Scientist: The target is a globin domain-containing protein from Seminavis robusta.

Target sequence: MDALAFFDGECYFGIVSEVSESWDRVKMIESYDEMFGATLFKCMYDIAPDAWTPFAFTADDVEQKNEKFMVFAKRFVRMLDLAVHMLGPDMDIVAEEMMDLGPAHARYGVTARHFELMGQALGHTLEKVLSSRDCTPSTKHSWEKIFSFMSAYMLEGAKSV

Starting minibinder: SREELKRRIRRFLREFGDELEEMQRRAARIAAENPESPSGALALGIATWMLMMLDLFRRYLRR

Predicted structure:
């Protein structure tokens, strides 16, 4: 899939800028990694209450924000923060590397639907933690597009090898 | 800066890299044992995305 075709005439830099700016707003919240992480995984829990066994914590750990769960949730948010920092100036590098990683990771049986569920939870979390002024429908679209971009390149790489 | 981002990535991988690989192995096993389960699908998606990001970080460090 051609990168230009994926964005279909949308301004790539505008999308990345909106992701970065909205993320900066999240980071202004006190203990944002703890707050965003707990909110994000609560949203995911609501989608699939039994999804947490592989991560060495229970559904109750998620509901009660137990220490084991909170360590995991904060770690995920720190990973997301690093990923957001890679997007702007190095996006062509990200696309190239996602393509190269496709074959190894496609063997796990992942599909676009797996990543769509994560994107839905992310968008919902942004709506919960940000004001409507700081999280508009355009904001959610931009996050969904970036997440779809990464997964689409990974899956396309798996096809071409 | 690029070097500052690399330092943050190295710290993250040192602290959490091996644990993420174990999580992915568990999620893949559970998804394979429960192929119709929406919970298995979400767990696989989360764990695989995390492992994919970890591998992307490793590649970024080599540039």
């Amino acid at each position: 899939m051609d990168a230009l075709a994926f964005f279909d005439g949308e301004c790539y830099f505008g999308i990345v800028s909106e992701v970065s700016e909205s993320w900066d707003r999240v980071k202004m919240i006190e203990s944002y990694d703890e707050m965003f992480g707990a909110t994000l995984f609560k949203c995911m829990y609501d989608i699939a209450p039994d999804a947490w066994t592989p991560f060495a914590f229970t559904a109750d750990d998620v509901e009660q924000k137990n220490e084991k769960f909170m360590v995991f949730a904060k770690r995920f948010v720190r990973m997301l923060d690093l990923a957001v920092h890679m997007l702007g100036p190095d996006m062509d590098i990200v696309a190239e590397e996602m393509m190269d990683l496709g074959p190894a990771h496609a063997r796990y049986g992942v599909t676009a639907r797996h990543f769509e569920l994560m994107g839905q939870a992310l968008g919902h979390t942004l709506e919960k933690v940000l004001s409507s002024r700081d999280c508009t429908p355009s904001t959610k679209h931009s996050w969904e597009k970036i997440f779809s971009f990464m997964s689409a390149y990974m899956l396309e790489g798996a096809k071409s090898v | 800066s690029r070097e500052e981002l690399k330092r943050r990535i190295r710290r993250f991988l040192r602290e959490f890299g091996d644990e993420l690989e174990e999580m992915q192995r568990r999620a893949a096993r559970i998804a394979a044992e429960n192929p119709e389960s929406p919970s298995g699908a979400l767990a696989l998606g989360i764990a695989t995305w995390m492992l994919m990001m970890l591998d992307l970080f490793r590649r970024y460090l080599r540039r």

Colleague: All structures and binding effects here are computer predictions, not measurements.

Scientist: In the binder's second helix, M50 touches the target's F72, F76 and M79. What does M50->W do?

Colleague: Computed binding is about the same, so M50 stays. Tryptophan gives up M79 and reaches the target's F41, M44, F55 and M118, while the binder's L42 and I46 lose M44. The ring may simply trade one set of contacts for another.

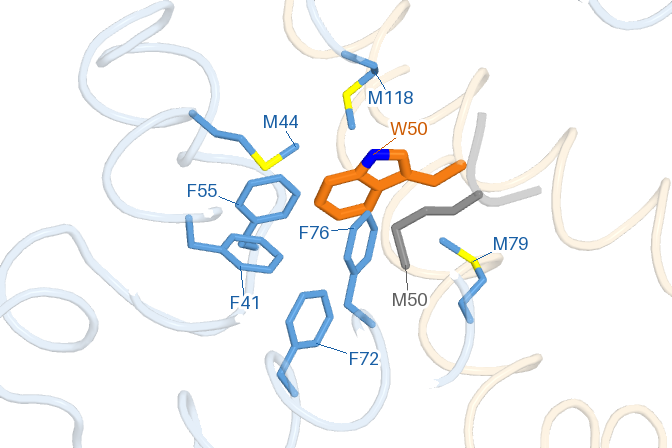
M50->W near the target's F72, F76 and M79, with the old side chain gray, the new one orange and target residues blue. In every panel, a dashed line is a polar contact in that particular model; only those that persist from model to model count as bonds in the text.

Scientist: The binder's A47 rests against the target's F55. What about A47->L?

Colleague: The modelled interface improves, and this becomes the parent sequence. Leucine still meets F55, plausibly covering more of the ring, and the binder's A27 and A31 now reach the target's Y108.

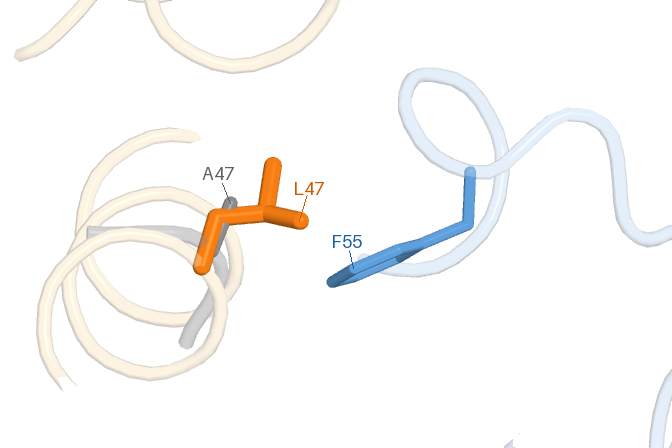
A47->L beside the target's F55.

Scientist: And S39->A + M52->V? S39 lies against the target's D50 and A51, and M52 against its M98, H105, F115 and M154.

Colleague: The predictions hardly move, and neither replacement is kept. Alanine retains serine's partners, while the shorter valine loses F115, which suggests that contact is dispensable here.

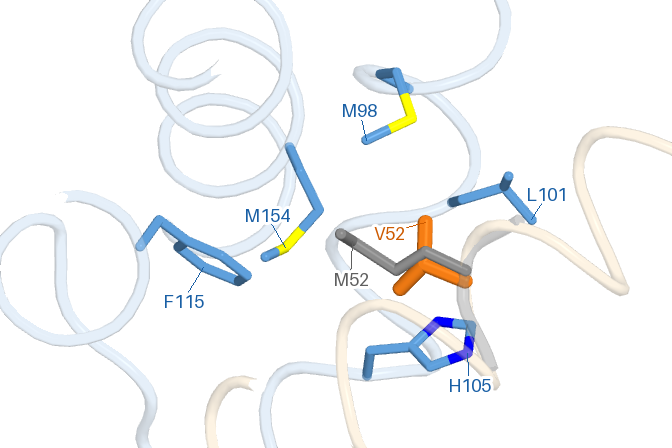
M52->V among the target's M98, H105, F115 and M154.

Scientist: The binder's L51 leans on the target's Y108. How does L51->T fare?

Colleague: It leaves computed binding essentially level, so L51 remains. Threonine exchanges Y108 for a hydrogen bond to the target's H105, perhaps an even trade.

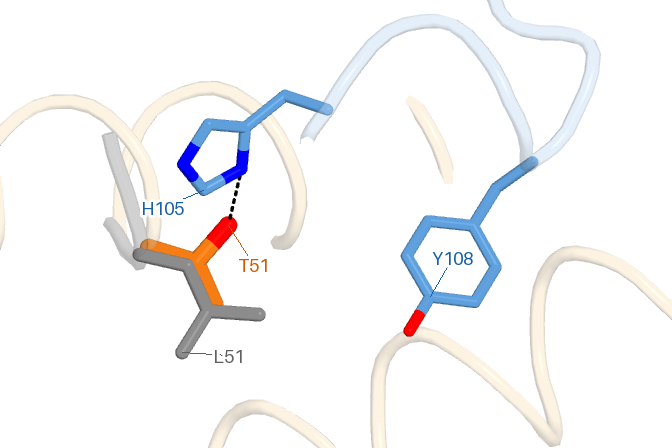
L51->T with the target's H105 and Y108.

Scientist: What about L44->I + W49->L? L44 touches the target's Y108, and W49 sits among its F76, M79, L80, F115, M118 and F147.

Colleague: Computed binding goes down sharply, and the pair is discarded. I44 only grazes Y108, and L49 retains just M118. Leucine probably cannot fill the hydrophobic pocket that tryptophan spans, though the replacement at 44 may share the blame.

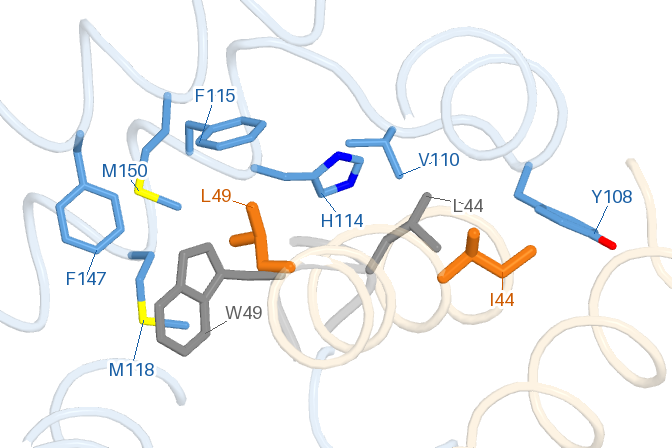
W49->L and L44->I near the target's Y108, F115, M118 and F147.

Scientist: Take G45->K + L51->I. G45 is in faint contact with the target's H114, F115 and M118, and L51 meets its Y108.

Colleague: This is expected to hurt, so the parent sequence stands. Lysine lies against H114, and isoleucine has no stable partner. Since threonine at 51 also loses Y108 at no net cost, I suspect the long, charged lysine in a tight spot, although isoleucine lacks threonine's hydrogen bond.

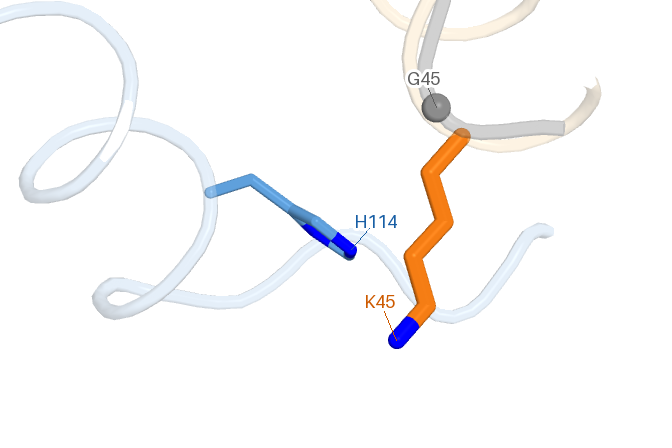
G45->K beside the target's H114, with the old binder laid onto the new pose.

Scientist: And G45->Y + M52->V, with that glycine skimming the target's H114 and the methionine reaching its F115?

Colleague: The modelled interface deteriorates, and both are dropped. Tyrosine touches the target's R113, H114 and L117, while valine again loses F115. That valine is tolerated alongside A39, so tyrosine is the likelier cause, perhaps because its bulk keeps the helix from settling.

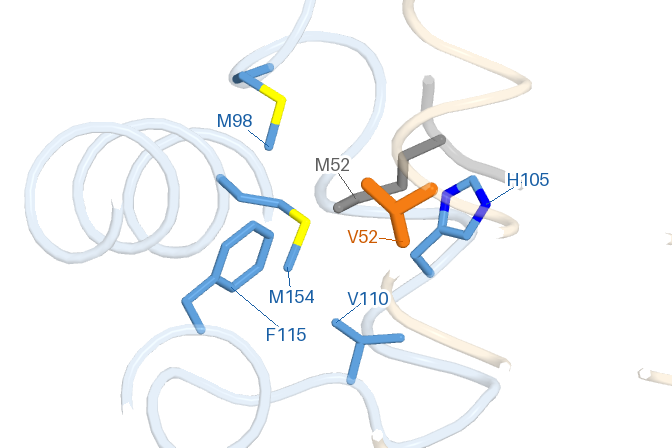
M52->V near the target's M98, H105, F115 and M154.

Scientist: What happens with Q24->A + M52->L? Q24, in the first helix, brushes the target's Y108, and M52 contacts its M98, H105, F115 and M154.

Colleague: Computed binding goes up, giving a new parent sequence. Leucine keeps those partners and adds the target's L101, while alanine makes no lasting contact. Leucine's branch may fit the pocket better, and alanine favors a helix, but neither can be credited alone.

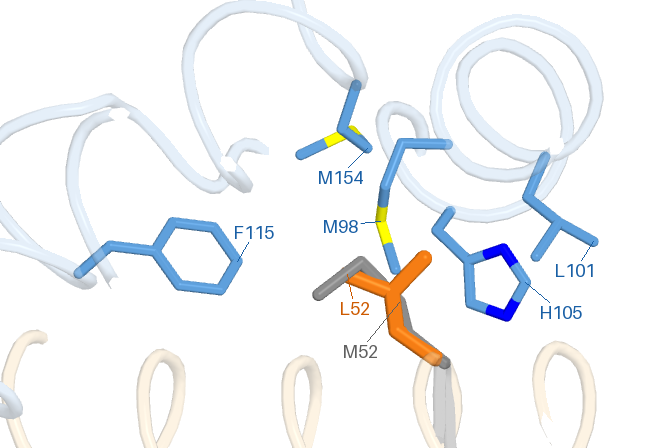
M52->L among the target's M98, L101, H105, F115 and M154.

Scientist: The binder's R8 forms a salt bridge with the target's D81, touches L82 and lies near the positive K27. What does R8->N do?

Colleague: It makes little predicted difference, and R8 is retained. Asparagine only skims L82. Losing the salt bridge may be offset by relief of the repulsion from K27.

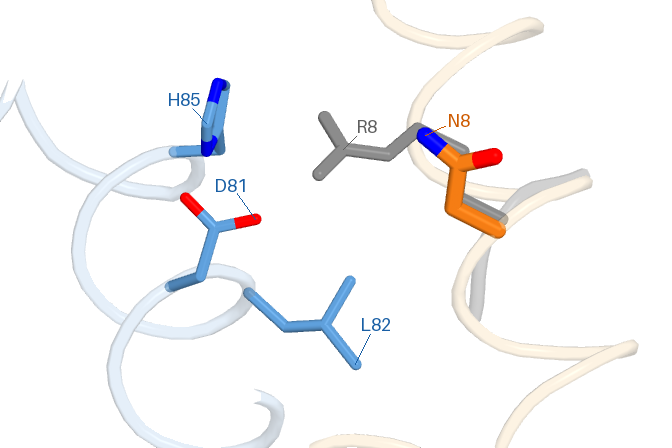
R8->N near the target's D81, L82 and H85.

Scientist: How about F16->V + G45->I? F16 rests on the target's R75, and G45 lightly contacts its H114 and M118.

Colleague: Computed binding goes down, so neither is adopted. Valine still meets R75, and isoleucine presses against the target's H114, L117 and M118, but the binder's W49 loses the target's A83. Crowding at 45 would fit the lysine and tyrosine variants too, though each includes another replacement.

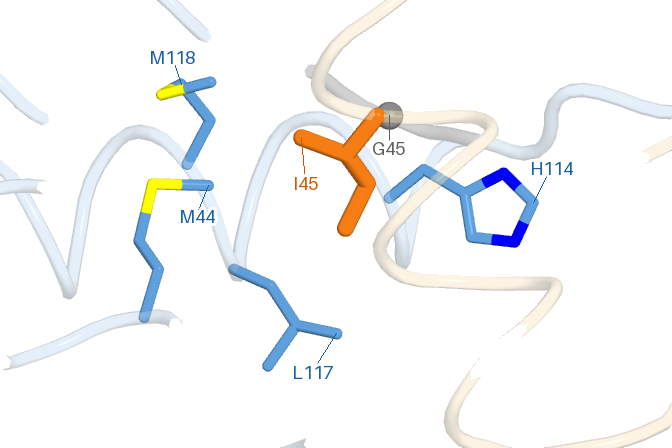
G45->I among the target's M44, H114, L117 and M118.

Scientist: Back at M50, against the target's F72, F76 and M79, what does M50->E give?

Colleague: The modelled interface deteriorates, and methionine stays. Glutamate loses F72, and the binder's E19 loses its salt bridge to the target's R75. Burying a charge among these nonpolar residues is probably costly, whereas hydrophobic tryptophan is tolerated.

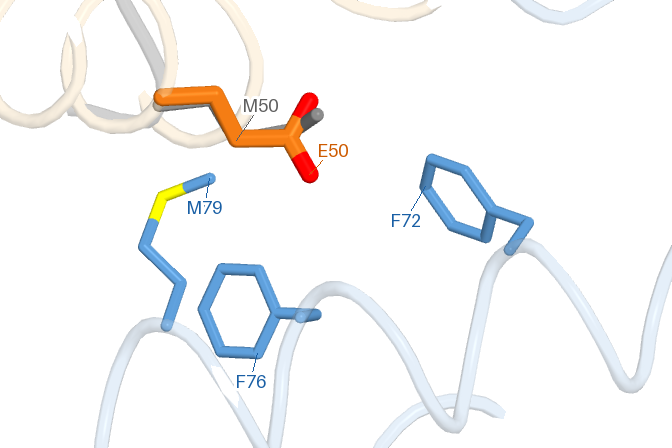
M50->E beside the target's F72, F76 and M79.

Scientist: And S39->D + L52->M? S39 adjoins the target's D50 and A51, and L52 sits in its pocket around M98, L101 and F115.

Colleague: Computed binding holds roughly steady, as does the parent sequence. Aspartate adds the target's A48 but brings a like charge near D50, and methionine loses L101. This cautions against attributing the earlier gain to L52 alone.

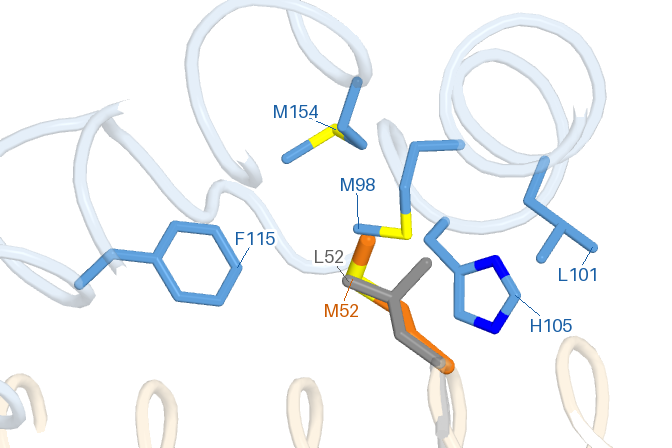
L52->M among the target's M98, L101, H105, F115 and M154.

Scientist: What about L20->A + L42->Q? L20 touches the target's R75, and L42 its M44.

Colleague: The pair is expected to hurt and is set aside. Alanine no longer reaches the target, and glutamine puts a polar amide against M44. Either loss of hydrophobic surface could be responsible.

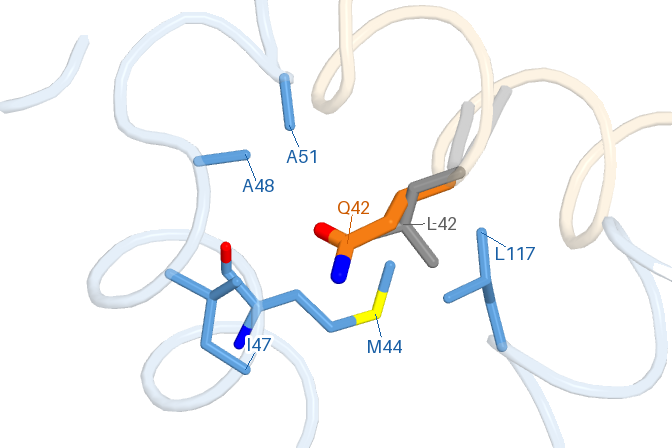
L42->Q near the target's M44, I47, A48, A51 and L117.

Scientist: The binder's R59 makes salt bridges with the target's E97 and D100 and touches L101. How does R59->Q compare?

Colleague: The modelled interface is about as good, so R59 remains. Glutamine keeps only a contact with E97. The salt bridges may add little because water competes for these charges.

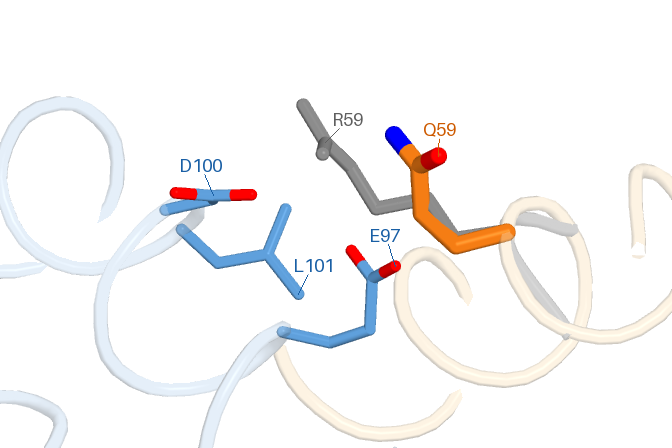
R59->Q with the target's E97, D100 and L101.

Scientist: Consider F16->H + L47->A. F16 lies against the target's R75, and L47 against its F55.

Colleague: Computed binding goes up, and both enter the parent sequence. Histidine stays against R75 and adds a hydrogen bond to it, a plausible source of the gain. Alanine still touches F55, which the binder's A27 now reaches too. The contacts don't explain why the once helpful leucine can go, and the two effects aren't separated.

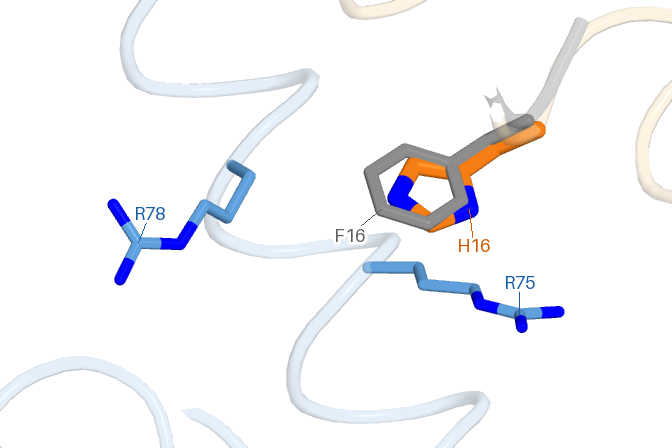
F16->H beside the target's R75 and R78.

Scientist: S39 now touches just the target's D50. What does S39->A do by itself?

Colleague: Computed binding barely shifts, and serine stays. Alanine meets D50 as well, so the hydroxyl appears unimportant.

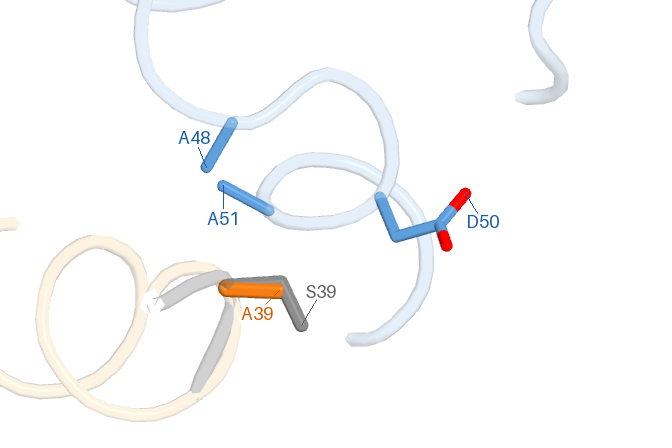
S39->A near the target's A48, D50 and A51.

Scientist: Which design comes out best overall?

Colleague: The one carrying F16->H + Q24->A + M52->L, with position 47 back at alanine. Its predicted binding is far better than the starting design's, and its modelled interface is confident.

Final sequence: SREELKRRIRRFLREHGDELEEMARRAARIAAENPESPSGALALGIATWMLLMLDLFRRYLRR

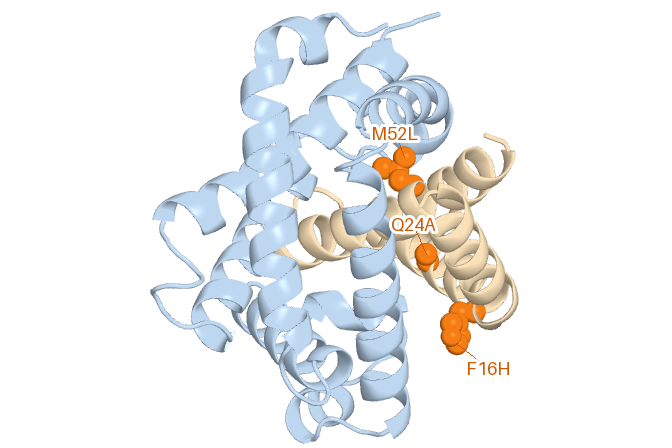
The final complex, with the target pale blue, the binder pale orange and side chains that differ from the start as orange spheres.

Scientist: What does this target want from a binder?

Colleague: The predictions favor a hydrophobic second helix with tryptophan at 49, filling the target's pocket around F76, F115 and F147. Position 50 suits a sizeable nonpolar residue facing the target's F72 and F76. Position 52 holds leucine near the target's M98 and L101, though methionine and valine are tolerated in combinations. Alanine or leucine at 47 can cover the target's F55.

Beside that core, they favor keeping the binder's L20 and L42, with histidine at 16 to hydrogen bond to the target's R75. Position 39 is permissive, and the salt bridges from the binder's R8 and R59 each look optional. They argue against a buried charge at 50 and, on the evidence of paired replacements, against shrinking W49 or putting a bulky side chain in place of G45.